Biochemist: A glutamate on one helix of the target, the NH(3)-dependent NAD(+) synthetase of Coprothermobacter proteolyticus, faces our nanobody's CDR2 loop.

The target is: MNTAMEETQRIEQFLRKALVSERKHGYLIGVSGGLDSAVVLKLLVQAVGKENVLGLILPDRDTEKKSTTLARSLLEQEKVPYKVISMTPLLRHLGVYKDMPLFLLPTRGLKESIVRRFYNDYTKKLNKPVFFAQWEEPPTQLPYFYEGIAYYRIKHRVRMATLYYYAEKNDYLLVGCTNLSERLIGFYVKYGDDVCDVAPIAHLYKTEVRQLSEYLSVPEDIRNRPPSPDLIPGITDEYSLGINYETLDQILAGLEEGKTAEDLKQLFPADIVELVINQVKFTQKLEGKPYMLKRA

The starting binder is: DVQLVESGGGLVQPGGSLRLSCAASGRTFSEYSVGWFRQAPGKEREFIGAISYSGDSTYYAVSEKGRFTISRDNSKNTLYLQMNSLRPEDTAVYYCAAEPGWYDLEDSSEYDYWGQGTLVTVSS

With each chain numbered sequentially, not by an antibody scheme, how do they meet?

Structural biologist: The structures, and every verdict on binding, are computed rather than measured. That glutamate, Glu76, takes hydrogen bonds from binder Ser52 and Ser54, while binder Tyr53 rests against it and target Arg72. In CDR3, Pro100 touches target Val84 and its backbone hydrogen-bonds to Arg72, while Trp102 lies against target Tyr82, pairing backbones with it. Binder Tyr103 contacts target Leu54, Lys83 and Asn170, and binder Glu110 forms a salt bridge with that lysine.

Biochemist: Does p.Ser33Ala/p.Glu106Tyr reduce the binder's affinity?

Structural biologist: Yes, predicted affinity falls sharply. Neither Ser33 in CDR1 nor Glu106 in CDR3 steadily touches the target, yet the candidate has no reliable binding pose. The contacts don't explain the loss.

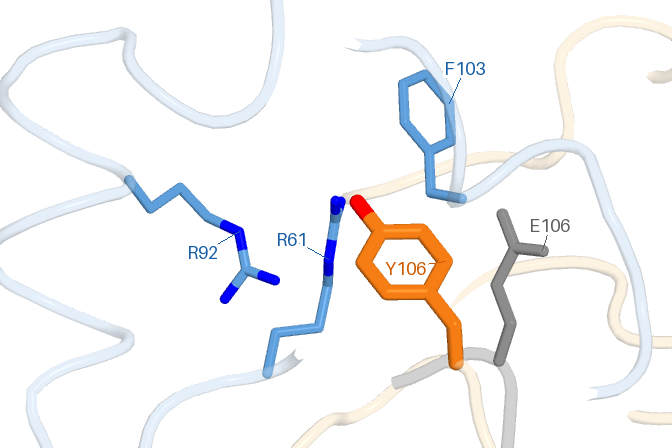
Binder p.Glu106Tyr with the old binder overlaid on the new pose, showing the old side chain in gray, the new in orange, and target Arg61, Arg92 and Phe103 in blue. Each close-up shows one of several predicted models, with close polar atoms joined by dashes; some don't hold up in repeat predictions, and the text doesn't count them.

Biochemist: Tell me plainly whether p.Ser30Tyr/p.Ser33Ala helps or harms.

Structural biologist: It harms predicted binding badly. Both CDR1 serines lack lasting target contacts, and afterwards the binder's placement is uncertain. A bulky ring might disturb the loop, but the two changes aren't separated.

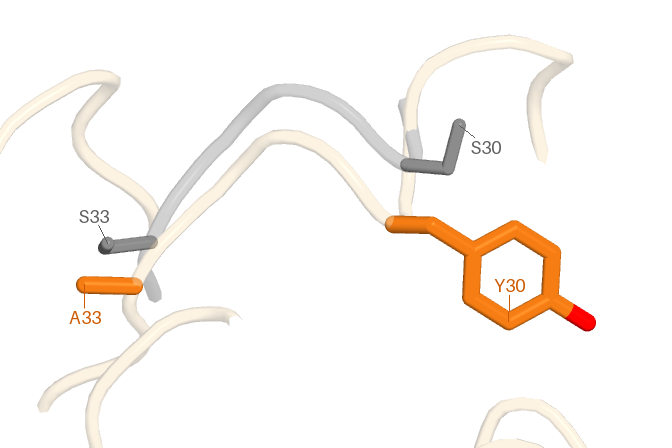
Binder p.Ser30Tyr/p.Ser33Ala, with no target residue near enough to draw.

Biochemist: Suppose p.Ser33Ala/p.Asp56His goes in. What happens to binding?

Structural biologist: It is predicted to drop steeply. Asp56 in CDR2 only grazes target Glu76, and removing a like charge there sounds helpful, but no trustworthy pose shows what histidine does instead.

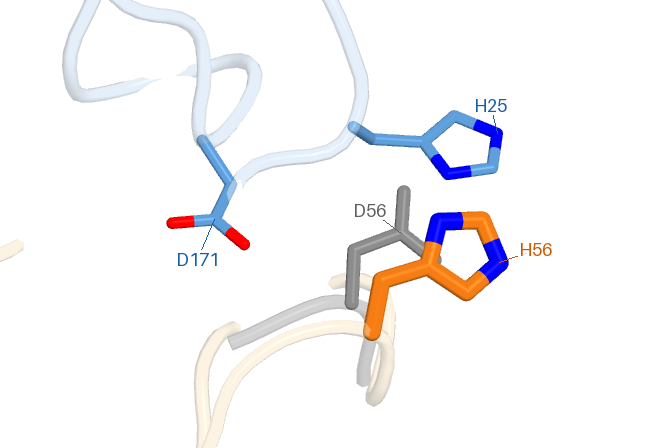
Binder p.Asp56His, overlaid in the new pose, with target His25 and Asp171.

Biochemist: Would p.Ser33Ala/p.Tyr59Asp make a better or a worse binder?

Structural biologist: A far worse one, by prediction, with no dependable pose. Tyr59 in CDR2 has no regular target partner, so perhaps its ring supports the nanobody itself. The starting design remains the baseline.

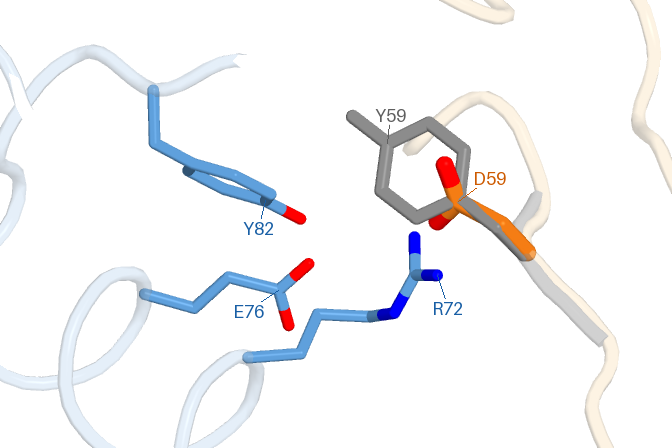
Binder p.Tyr59Asp, overlaid in the new pose, with target Arg72, Glu76 and Tyr82.

Biochemist: Is the binder worse than the baseline after p.Ser33Ala/p.Tyr53Phe?

Structural biologist: No, it is expected to bind slightly better, and becomes the baseline. Without its hydroxyl, the CDR2 ring still lies against target Arg72 and Glu76 and now also touches Ser73, suggesting a snug fit along the helix. Binder Ala33 makes no steady contact. Its presence here suggests that alanine alone doesn't account for the earlier losses.

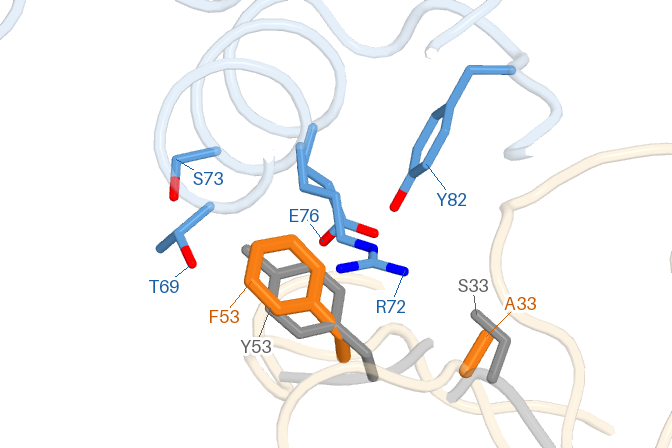
Binder p.Ser33Ala/p.Tyr53Phe, with target Arg72, Ser73 and Glu76.

Biochemist: Does p.Phe53Tyr/p.Ser54Thr lower affinity?

Structural biologist: Yes, computed affinity drops greatly, and the pose becomes unreliable. Tyrosine already fits at 53 in the starting binder, so suspicion falls on threonine. Its extra methyl could crowd the spot where binder Ser54 hydrogen-bonds to target Glu76.

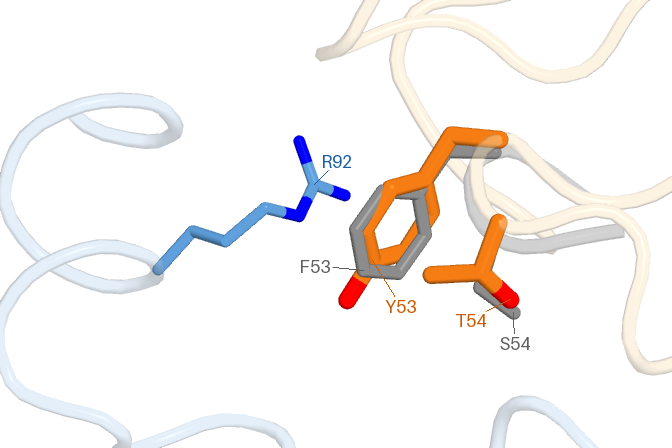
Binder p.Phe53Tyr/p.Ser54Thr, overlaid in the new pose, with target Arg92.

Biochemist: Is p.Ala33Thr/p.Phe53Tyr a help or a harm?

Structural biologist: Neither, really; predicted binding is comparable, so the baseline stays. Binder Tyr53 keeps the packing against target Arg72 and Glu76 but not Ser73. Binder Thr33, like alanine, has no consistent target contact.

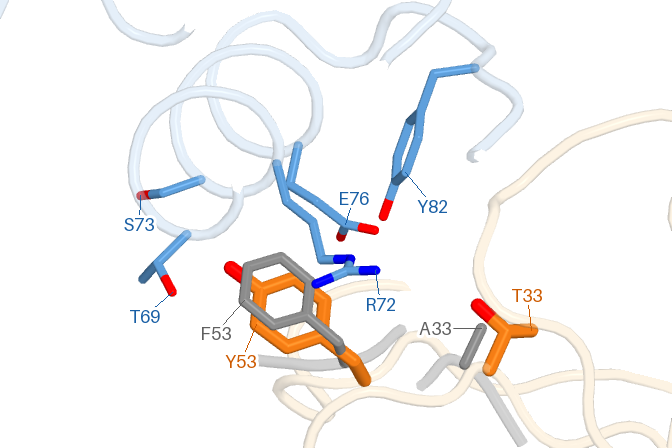
Binder p.Ala33Thr/p.Phe53Tyr, with target Arg72, Ser73 and Glu76.

Biochemist: What happens with p.Phe53Tyr/p.Tyr59Trp?

Structural biologist: Modelled binding decreases a lot, and no credible pose replaces the one with binder Phe53 on the helix. Both aspartate and the larger tryptophan at binder position 59 accompany big losses. That hints at a structural role for Tyr59, though neither change comes alone.

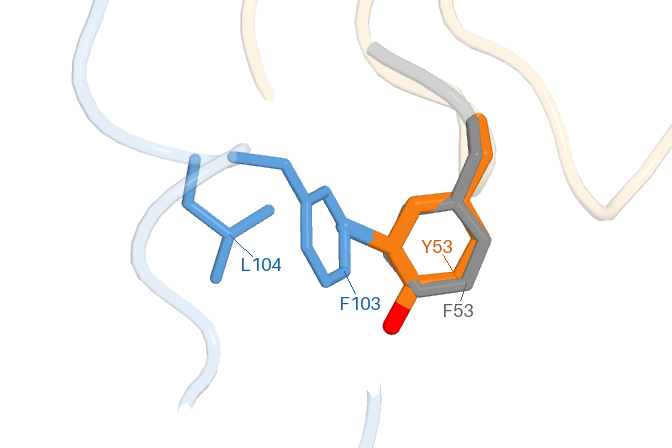
Binder p.Phe53Tyr, overlaid in the new pose, with target Phe103 and Leu104.

Biochemist: How do you assess p.Arg27Tyr/p.Phe53Tyr, better or worse?

Structural biologist: Much worse in the prediction, with no settled placement. Arg27 in CDR1 has no stable target contact, and either ring at binder position 53 can sit on the helix, so the contacts offer no explanation.

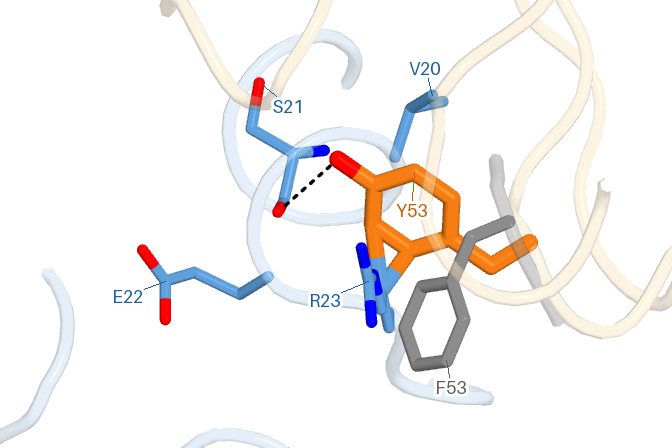
Binder p.Phe53Tyr, overlaid in the new pose, with target Val20 through Arg23.

Biochemist: Does p.Phe53Tyr/p.Glu99Gln leave it worse than the baseline?

Structural biologist: No, it is predicted to bind better, and both changes carry forward. Binder Tyr53 still leans on target Arg72 and Glu76, and now hydrogen-bonds to the backbone of Ser73. Position 99 in CDR3 has no steady contact before or after. Since other Tyr53 candidates show no such gain, neutralizing Glu99 may help indirectly, perhaps by settling the loops.

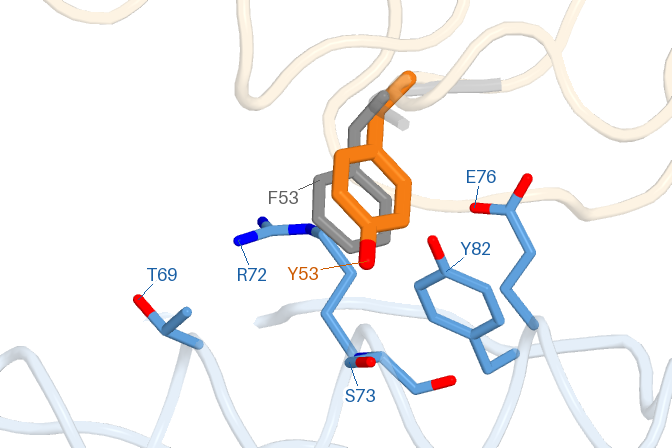
Binder p.Phe53Tyr, with target Arg72, Ser73 and Glu76.

Biochemist: Does p.Arg27Ser/p.Gln99Glu weaken affinity?

Structural biologist: Yes, expected affinity is far lower, and the pose is in doubt. Neither binder position holds the target directly in the baseline. Restoring the acid may cost something, but earlier designs dock with Glu99, so it is unlikely to be the whole cause.

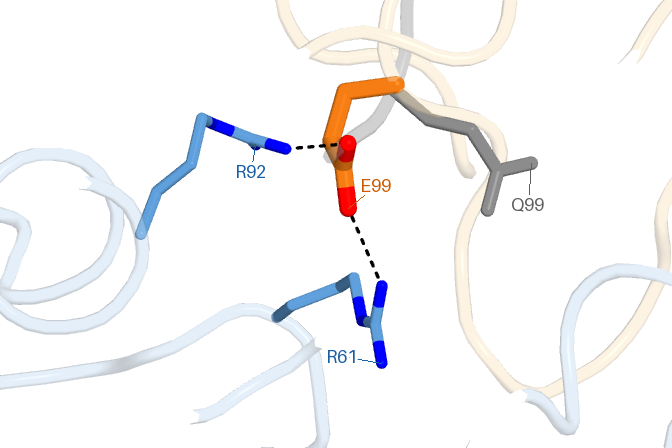
Binder p.Gln99Glu, overlaid in the new pose, with target Arg61 and Arg92.

Biochemist: Plainly, does p.Gln99Glu/p.Asp107Thr help or harm?

Structural biologist: It harms modelled binding severely, leaving no convincing pose. Neither CDR3 residue has a persistent target partner beforehand. Altered loop shape is possible, but that is conjecture.

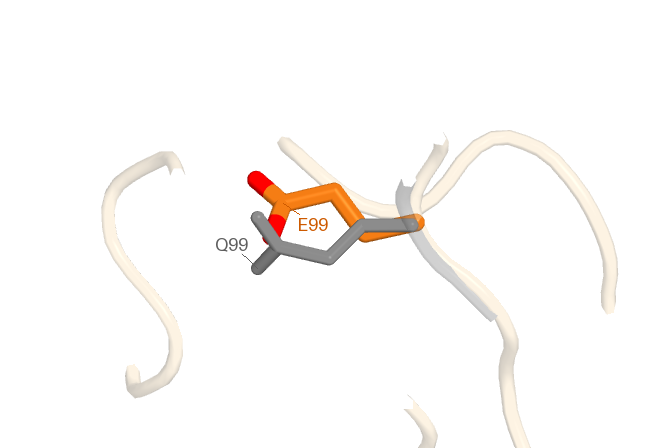
Binder p.Gln99Glu, overlaid in the new pose, with no target residue near enough to draw.

Biochemist: Say we introduce p.Arg27Phe/p.Pro100Glu/p.Asp112Gln. What does binding do?

Structural biologist: It rises slightly in the prediction, making this the baseline. Where binder Pro100 offers target Arg72 a backbone hydrogen bond, Glu100 forms a salt bridge. It still touches target Val84 and adds a backbone-to-backbone hydrogen bond there, plausibly because glutamate has the amide hydrogen that proline lacks. Binder Glu31 also comes to rest against Arg72. Binder positions 27 and 112 have no steady contact either way, so Glu100 is a tempting explanation, but no candidate isolates it.

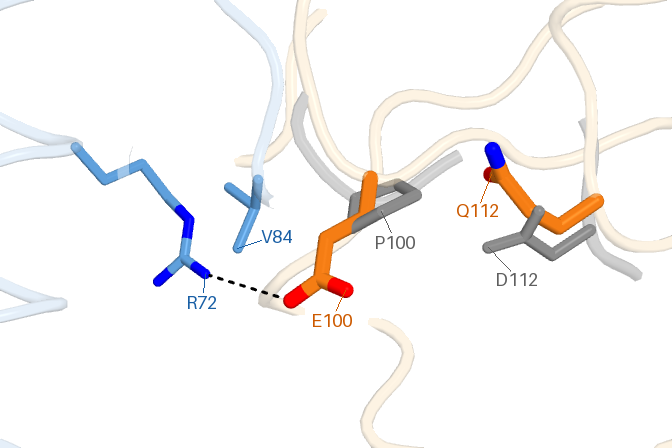
Binder p.Pro100Glu/p.Asp112Gln, with target Arg72 and Val84.

Biochemist: Does p.Glu100Phe/p.Trp102Thr/p.Tyr103His give a better or a worse binder?

Structural biologist: A far worse one, as computed, which cannot be placed with confidence. Phenylalanine cannot keep the salt bridge to target Arg72, and threonine offers target Tyr82 much less surface than tryptophan. Histidine is shorter than tyrosine, so it may miss the hydrogen bond to target Asn170 and cover Leu54 and Lys83 poorly. Any of these could contribute.

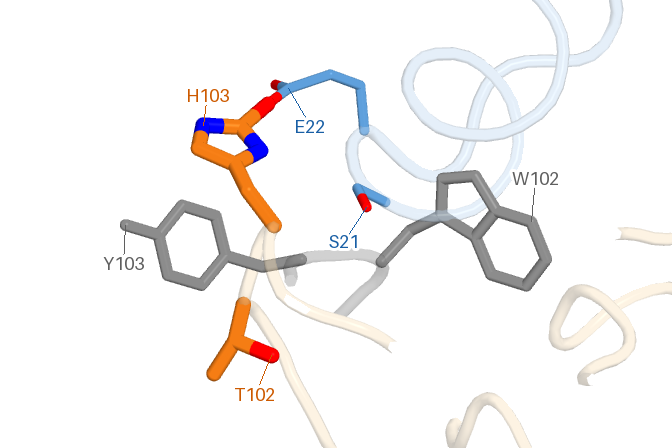
Binder p.Trp102Thr/p.Tyr103His, overlaid in the new pose, with target Ser21 and Glu22.

Biochemist: Which design comes out best overall?

Structural biologist: The one carrying p.Arg27Phe/p.Ser33Ala/p.Glu99Gln/p.Pro100Glu/p.Asp112Gln, with position 53 back at tyrosine. It is predicted to bind far better than the start, though confidence in its interface is only moderate.

Its sequence is: DVQLVESGGGLVQPGGSLRLSCAASGFTFSEYAVGWFRQAPGKEREFIGAISYSGDSTYYAVSEKGRFTISRDNSKNTLYLQMNSLRPEDTAVYYCAAQEGWYDLEDSSEYQYWGQGTLVTVSS

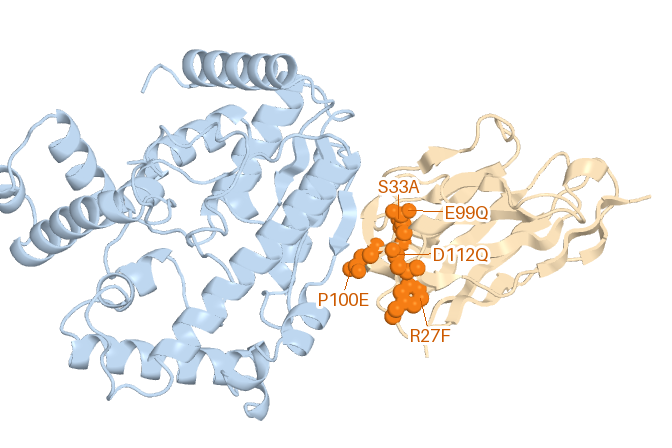
The whole final complex, with the target pale blue, the binder pale orange, and side chains that differ from the start as orange spheres.

Biochemist: So what does this target want from a binder?

Structural biologist: Along the target's helix, the predictions favor serines at binder positions 52 and 54 to hydrogen-bond with Glu76, and an aromatic ring at 53 lying over Arg72 and Glu76. Tyrosine there can also bond to the backbone of target Ser73.

Along the target's strand, they favor a CDR3 that pairs backbones with Tyr82 and Val84. The best design has glutamates at 100 and 110 for target Arg72 and Lys83, tryptophan at 102 against target Tyr82, and tyrosine at 103 reaching target Leu54, Lys83 and Asn170. Away from the contacts, neutral glutamine seems preferable at binder position 99.

They argue against replacing binder residues 100, 102 and 103 together and, more tentatively, against branching at 54 or replacing Tyr59. Binder Asp56 remains near the like charge of target Glu76, but the candidate with histidine there fares badly. Nor is a loop position safe to change just because it lacks a target contact, since several large predicted losses involve only such positions.